# Reading a nanobody interface, one swap at a time

The target, a nuclear transport factor 2 family protein from Alphaproteobacteria: MSETSDQNKANTVEFFMKVFNEGDVGLIGDLLSPDYKYNGQPSSVKDNAGWVQALRSEFSGLVFTIEAILAEDDKVALRWRMTAPANSAGGAGYVTATNILSFVGGQAISNDQTPQKPEWTPL

The starting nanobody: QVQLVESGGGLVQPGGSLRLSCAASRSISNFIYVGWYRQAPGKERESVASHTTYRGAKYADSVKGRFTISRDNAKNTVYLQMNSLKPEDTAVYYCTTLDGDEDSQSWGQGTQVTVSS

The site spans a helical face of the target, including Lys9, Val13, Glu14, Met17, Lys18 and Glu22, and a neighboring strand from Val63 to Leu70. The nanobody's CDR1 and CDR2 loops meet the helical face, while CDR3 follows the strand. Residues are numbered sequentially along each chain, not by an antibody scheme.

Every structure and outcome here is a computer prediction, with nothing measured in the lab. Each mutant makes one swap in the best design so far and is compared with it.

## 1. Y54G

Q: What happens when the nanobody's Tyr54, in CDR2, shrinks to glycine?

A: Predicted binding stays about the same. The ring rests against target Ala10, whereas glycine only grazes target Glu14. Contacts elsewhere come and go, and the ring seems to contribute little. The starting design stays.

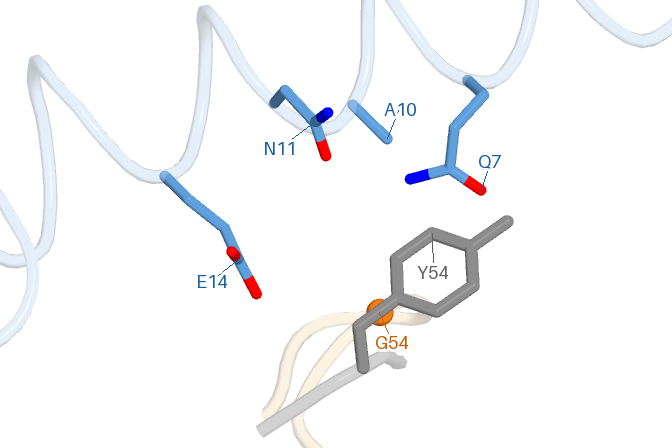
Y54G near target Ala10 and Glu14, with the old side chain in gray, the new one in orange and target residues in blue. These views use one predicted model apiece and draw its polar contacts as dashes; the text follows the consensus of the predictions, so the two can differ.

## 2. G100S

Q: How does serine fare in place of Gly100, in the nanobody's CDR3?

A: G100S makes no real difference to predicted binding. Either residue hydrogen bonds to target Lys9 through its backbone, which needs no particular side chain. Gly100 is kept.

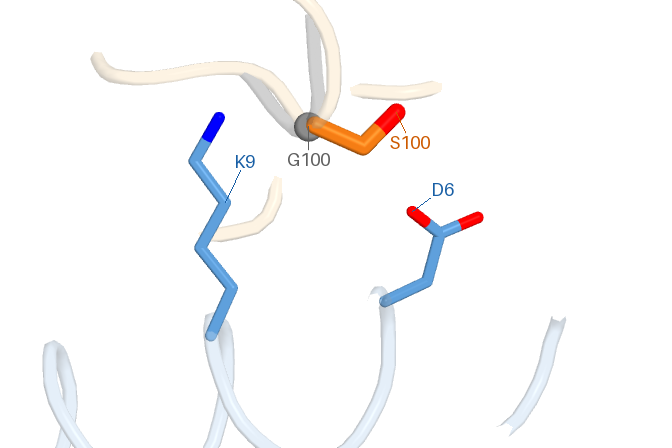
G100S beside target Asp6 and Lys9.

## 3. L98Y

Q: What does tyrosine do in place of the nanobody's CDR3 residue Leu98?

A: It is predicted to weaken binding sharply. Leucine nestles among target Val13, Ile66 and Ile69, a hydrophobic patch between helix and strand. The mutant cannot be placed reliably, so its contacts are unknown, but a rigid ring with a polar tip plausibly fits this patch poorly. Leu98 stays.

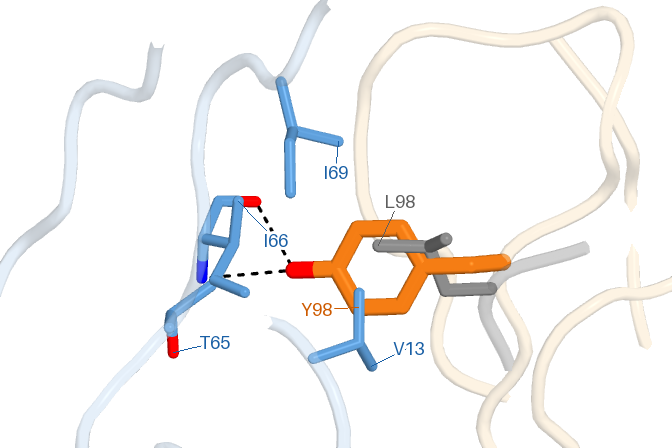
L98Y with target Val13, Ile66 and Ile69.

## 4. R55Y

Q: And tyrosine in place of Arg55, in the nanobody's CDR2?

A: This swap is predicted to weaken binding greatly. Arginine lies against target Glu14 and Leu27, forming salt bridges with Glu14 and Asp30. No trustworthy arrangement emerges for the mutant. Tyrosine has neither the charge nor the flexibility of arginine, and either loss could matter. The swap is dropped.

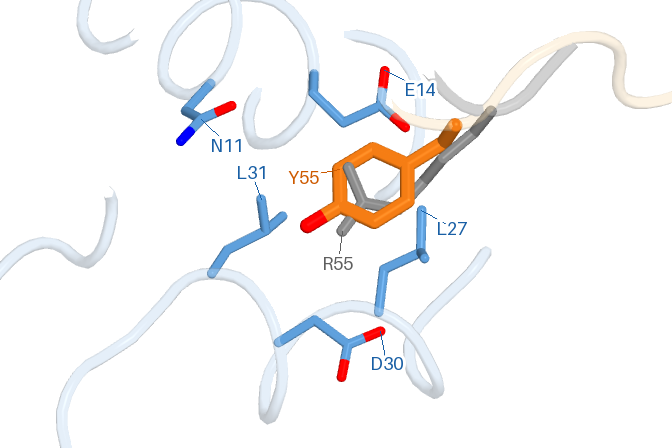
R55Y with target Glu14, Leu27 and Asp30.

## 5. D103I

Q: What if the nanobody's Asp103, in CDR3, becomes a hydrophobic isoleucine?

A: Binding is predicted to be essentially unchanged. The backbone hydrogen bond with target Ile69 survives, and isoleucine adds contact with target Ala68 and Leu70. Meanwhile, nanobody Lys58 loses its salt bridge to target Asp24 and leans on Glu22. The extra nonpolar contact brings no net gain, and the starting design remains.

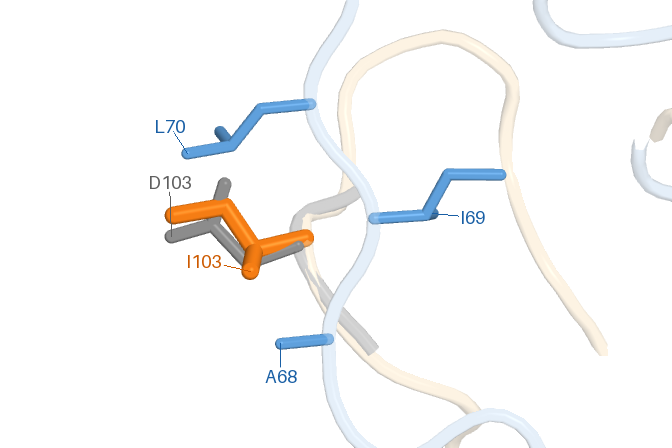
D103I alongside target Ala68, Ile69 and Leu70.

## 6. S104T

Q: Next door in CDR3, what does a methyl group do, turning Ser104 into threonine?

A: S104T is predicted to strengthen binding. Serine simply rests against target Glu67, while threonine hydrogen bonds to that residue's backbone. Both have a hydroxyl, so threonine's branching, which suits extended chains, may hold it in a better position.

Nanobody Asp103 also gains a salt bridge to target Lys9 and contact with Ile69, although nanobody Arg55 and Glu102 lose their links to target Asp30 and Lys9, respectively. This mutant becomes the best design so far.

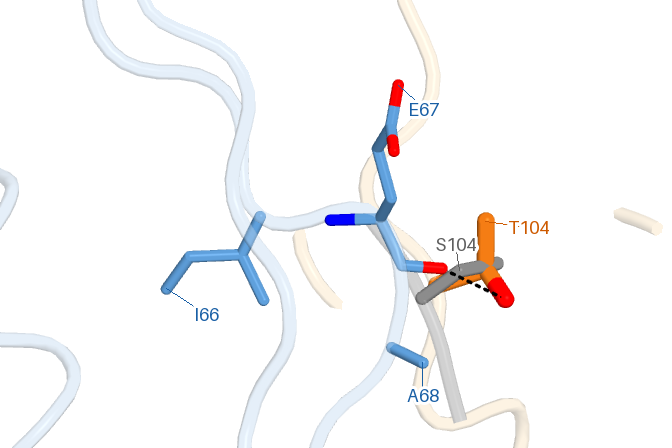
S104T beside target Ile66, Glu67 and Ala68.

## 7. S50K

Q: How does lysine fare at the nanobody's Ser50, in CDR2?

A: Predicted binding weakens drastically. Serine hydrogen bonds to target Glu22, and a positive charge might seem a natural partner for that acid. But the mutant has no dependable modelled position. Lysine may be too long for the space, and target Lys18 carries a like charge nearby. Ser50 stays.

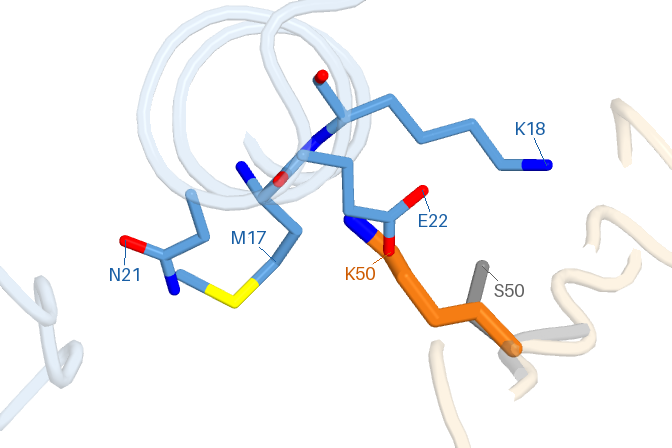
S50K laid onto the earlier design's pose, with target Lys18, Asn21 and Glu22.

## 8. D103N

Q: What happens when the nanobody's Asp103 becomes its neutral cousin, asparagine?

A: The swap is predicted to strengthen binding. The salt bridge to target Lys9 becomes a hydrogen bond, the backbone pairing and contact with target Ile69 persist, and contact extends to Leu70. Nanobody Lys58 also settles against target Lys18.

A neutral amide may sit more comfortably than an acid beside those hydrophobic residues, while offering Lys9 a polar partner that isoleucine cannot. The best design so far now carries S104T and D103N.

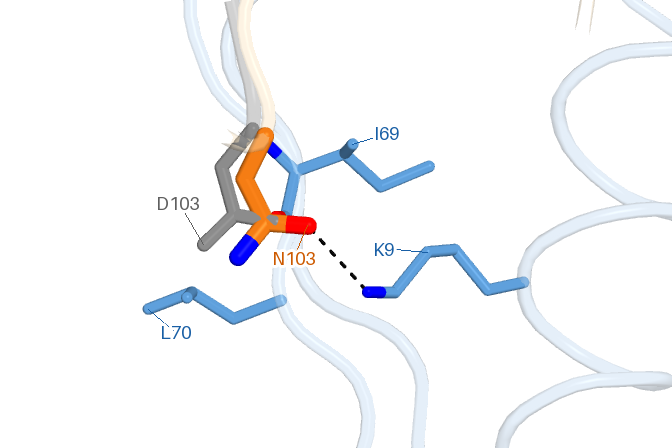
D103N with target Lys9, Ile69 and Leu70.

## 9. L98F

Q: What about phenylalanine at the nanobody's Leu98?

A: L98F is predicted to weaken binding. The ring touches the same target residues, Val13, Ile66 and Ile69. Despite some new polar contacts elsewhere, nanobody Tyr33 loses target Val13, Tyr37 loses its hydrogen bond to target Asn21, and Arg45 loses target Val63. Together with L98Y, this suggests that a ring is too bulky here and nudges the surfaces apart. Leucine is retained.

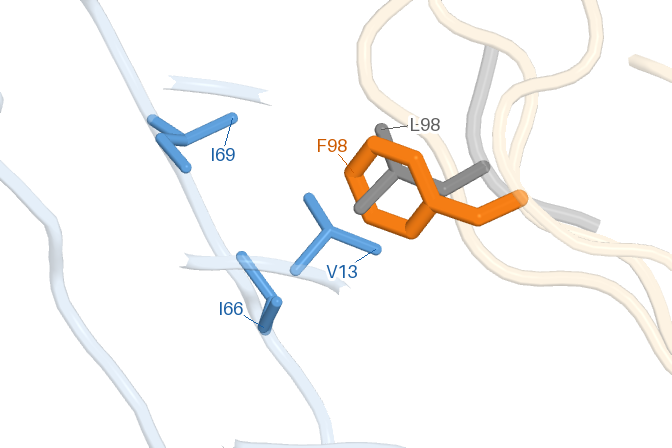
L98F among target Val13, Ile66 and Ile69.

## 10. Y33F

Q: What if Tyr33, in the nanobody's CDR1, loses its hydroxyl to become phenylalanine?

A: The prediction is weaker binding. In the best design so far, tyrosine covers target Val13 and Met17 and hydrogen bonds to Glu22. Phenylalanine keeps the hydrophobic contacts but cannot make that bond, which is the likely cost. Tyr33 stays.

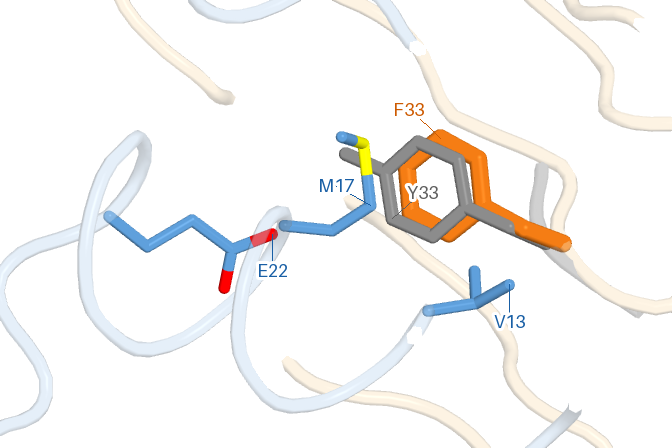
Y33F with target Val13, Met17 and Glu22.

## 11. T104A

Q: How does alanine do in place of the nanobody's Thr104?

A: It is predicted to weaken binding severely. The hydrogen bond to the backbone of target Glu67 disappears, and alanine only brushes Ile66 and Glu67. This supports the idea that a well-placed hydroxyl helps fasten CDR3 to the strand. Threonine is kept.

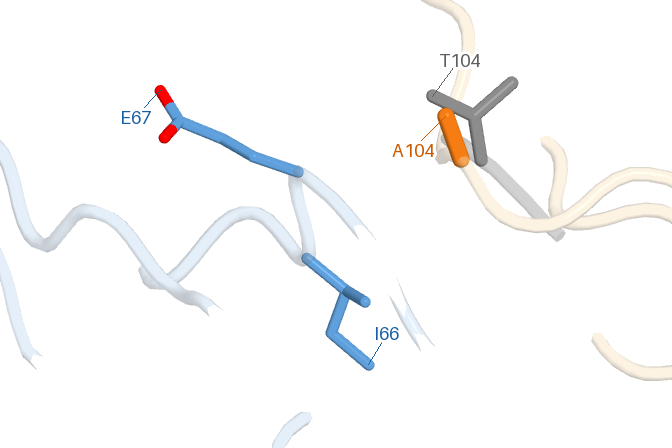
T104A beside target Ile66 and Glu67.

## 12. T52H

Q: What follows when Thr52, in the nanobody's CDR2, becomes histidine?

A: Predicted binding weakens by a wide margin. Threonine hydrogen bonds to target Glu14 and fits against Glu14 and Lys18. Histidine still touches Glu14 but bonds instead to the backbone of target Ala10. It loses Lys18, as do nanobody Gly56 and Lys58, so the larger ring appears to unseat this part of the loop. Thr52 stays.

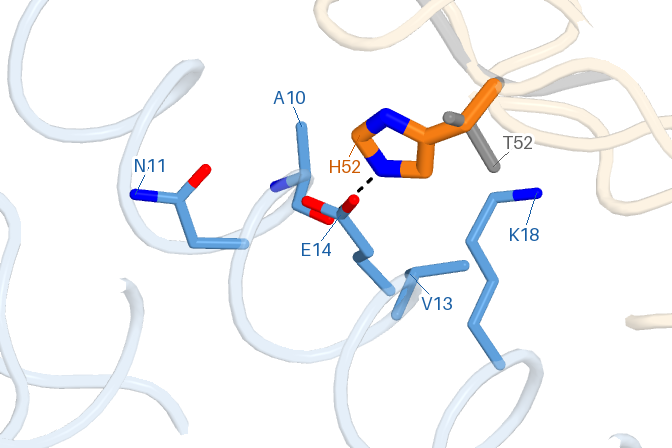
T52H with target Ala10, Glu14 and Lys18.

## 13. S50E

Q: What does glutamate do at the nanobody's Ser50?

A: S50E is predicted to weaken binding heavily. The model cannot settle on a placement for the mutant. Glutamate would bring a negative charge toward target Glu22, serine's hydrogen bond partner. Since lysine also fares badly, limited room may matter more than the sign of the charge. Serine remains.

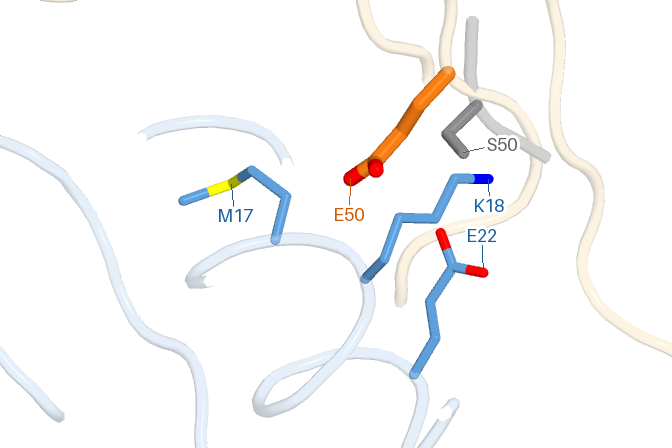
S50E near target Met17, Lys18 and Glu22.

## 14. Y33M

Q: How does a flexible methionine compare with the nanobody's Tyr33?

A: Binding is predicted to weaken greatly. Methionine still reaches target Val13 and Met17 but makes no hydrogen bond to Glu22, which nanobody Ser47 picks up instead. The loss is larger than with phenylalanine, suggesting that the flat ring matters as well as the hydroxyl. The swap is set aside.

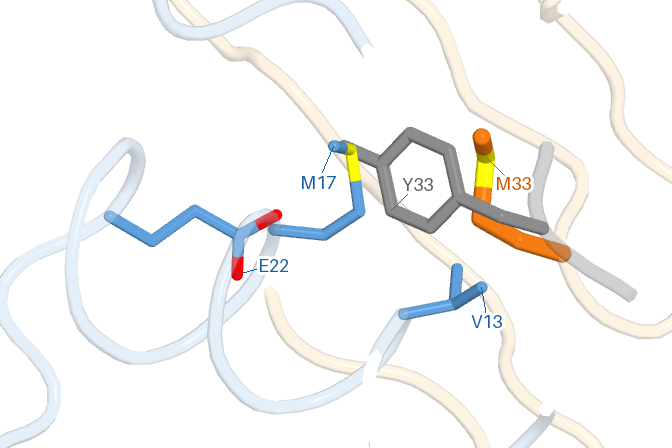
Y33M with target Val13, Met17 and Glu22.

## 15. Y33H

Q: And histidine, a smaller polar ring, at the nanobody's Tyr33?

A: This swap is predicted to weaken binding sharply, and the mutant's position is too uncertain to read contacts from. Histidine is probably too short to bond to target Glu22 as tyrosine does, and is a less hydrophobic partner for Val13 and Met17. Tyrosine is kept.

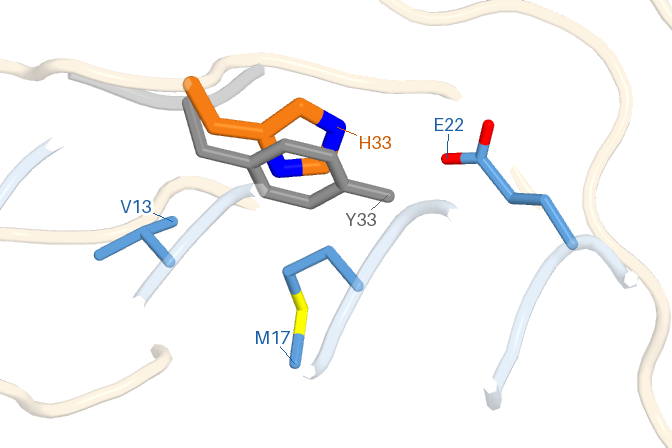
Y33H laid onto the earlier design's pose, with target Val13, Met17 and Glu22.

## 16. R55G

Q: What happens when the nanobody's Arg55 is cut back to glycine?

A: R55G is predicted to weaken binding. In the best design so far, arginine hydrogen bonds to target Asn11 and lies against Glu14 and Leu27. Glycine offers only a backbone hydrogen bond to Glu14. Farther off, nanobody Leu98 loses target Ile66, and Trp107 loses its bond to target Thr65. Arginine's long, polar-tipped chain seems to supply a fit that neither glycine nor tyrosine matches, and it stays.

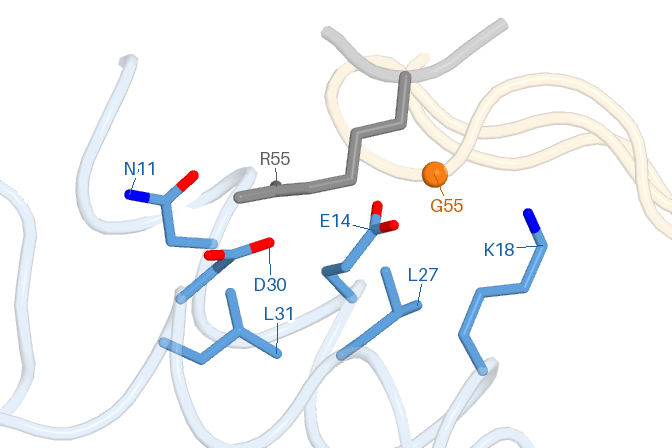
R55G with target Asn11, Glu14 and Leu27.

## 17. I32R

Q: How does arginine fare in place of Ile32, in the nanobody's CDR1?

A: Weaker binding is predicted. Isoleucine sits against target Lys9, Ala10 and Val13. Arginine gains a salt bridge to target Asp6, but leaves Ala10 and Val13 and puts its charge near the equally positive Lys9. Nanobody Gly100 also loses its bond to that lysine. The salt bridge apparently does not repay these costs, so Ile32 remains.

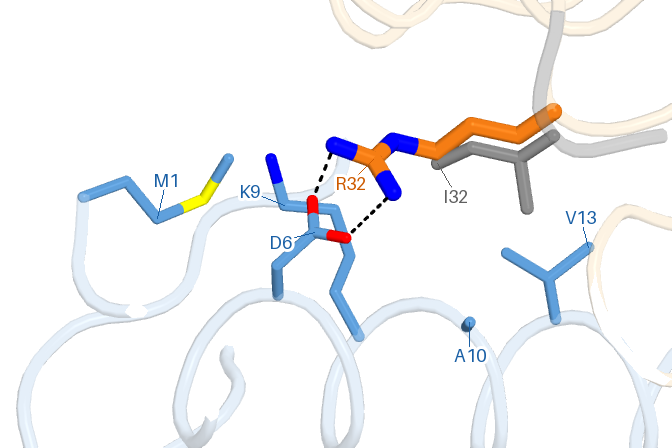
I32R with target Asp6, Lys9, Ala10 and Val13.

## 18. Y33S

Q: What if the nanobody's Tyr33 becomes serine, a hydroxyl without the ring?

A: Predicted binding weakens dramatically. The nanobody adopts a different pose, with serine hydrogen bonding to target Lys18 in place of tyrosine's contacts with Val13, Met17 and Glu22. A hydroxyl seems insufficient without a ring to position it and cover the hydrophobic surface. Tyr33 stays.

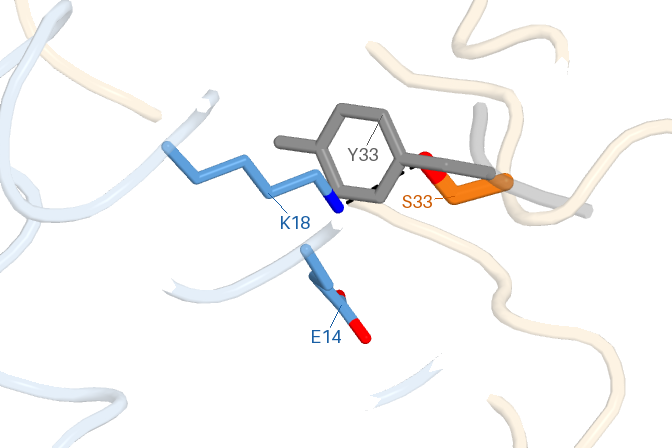
Y33S with the old binder laid onto the new pose, beside target Glu14 and Lys18.

## 19. G56Y

Q: What does tyrosine do at Gly56, in the nanobody's CDR2?

A: It is predicted to weaken binding. The backbone hydrogen bond to target Lys18 persists and the ring gains nothing, so the contacts do not explain the result. The loop may prefer a backbone shape that comes easily to glycine. Gly56 is kept.

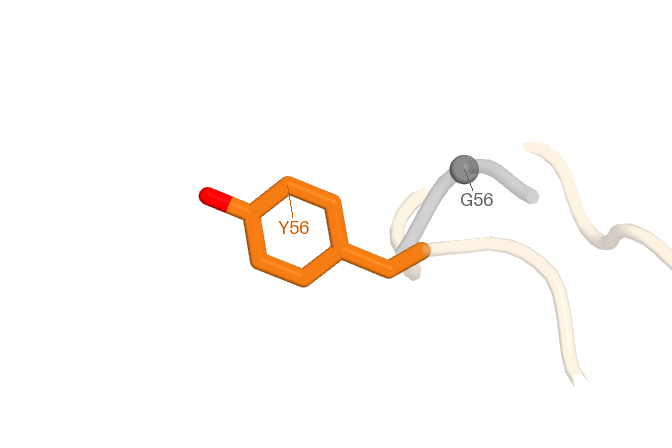
G56Y, with no target residue close enough to be drawn.

## The resulting design

The best design overall carries S104T and D103N: QVQLVESGGGLVQPGGSLRLSCAASRSISNFIYVGWYRQAPGKERESVASHTTYRGAKYADSVKGRFTISRDNAKNTVYLQMNSLKPEDTAVYYCTTLDGDENTQSWGQGTQVTVSS

It is predicted to bind much more strongly than the starting nanobody, and its interface is modelled with confidence.

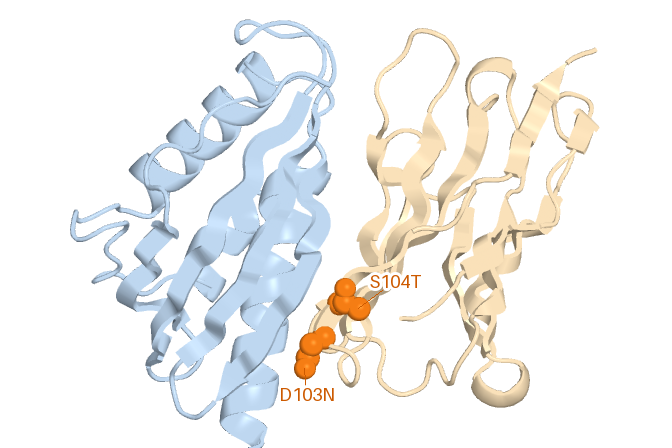
The whole final complex, with the target in pale blue, the nanobody in pale orange and the side chains that differ from the start as orange spheres.

## What this target wants from a binder

Along the target's strand, the predictions favor a CDR3 that pairs with the backbone using neutral polar residues. Nanobody Thr104 bonds to the backbone of target Glu67, and Asn103 pairs with target Ile69 while reaching Lys9. Nanobody Gln105 extends the pairing to target Ile66, though it was never varied.

At the hydrophobic center, around target Val13, they favor leucine at nanobody position 98, isoleucine at 32 and tyrosine at 33. That tyrosine appears to need both its ring, against target Val13 and Met17, and its hydroxyl, toward Glu22.

In CDR2, they favor small hydroxyl-bearing residues at 50 and 52, facing target Glu22 and Glu14, with arginine at 55 and glycine at 56. Nanobody positions 54 and 100 look more forgiving, on the evidence of one swap each.

The predictions argue against rings at 52, 55, 56 and 98, long charged side chains at 32 and 50, and trimming 33, 55 or 104. On this surface, a snug fit and well-placed hydrogen bonds seem to count for more than added bulk or charge.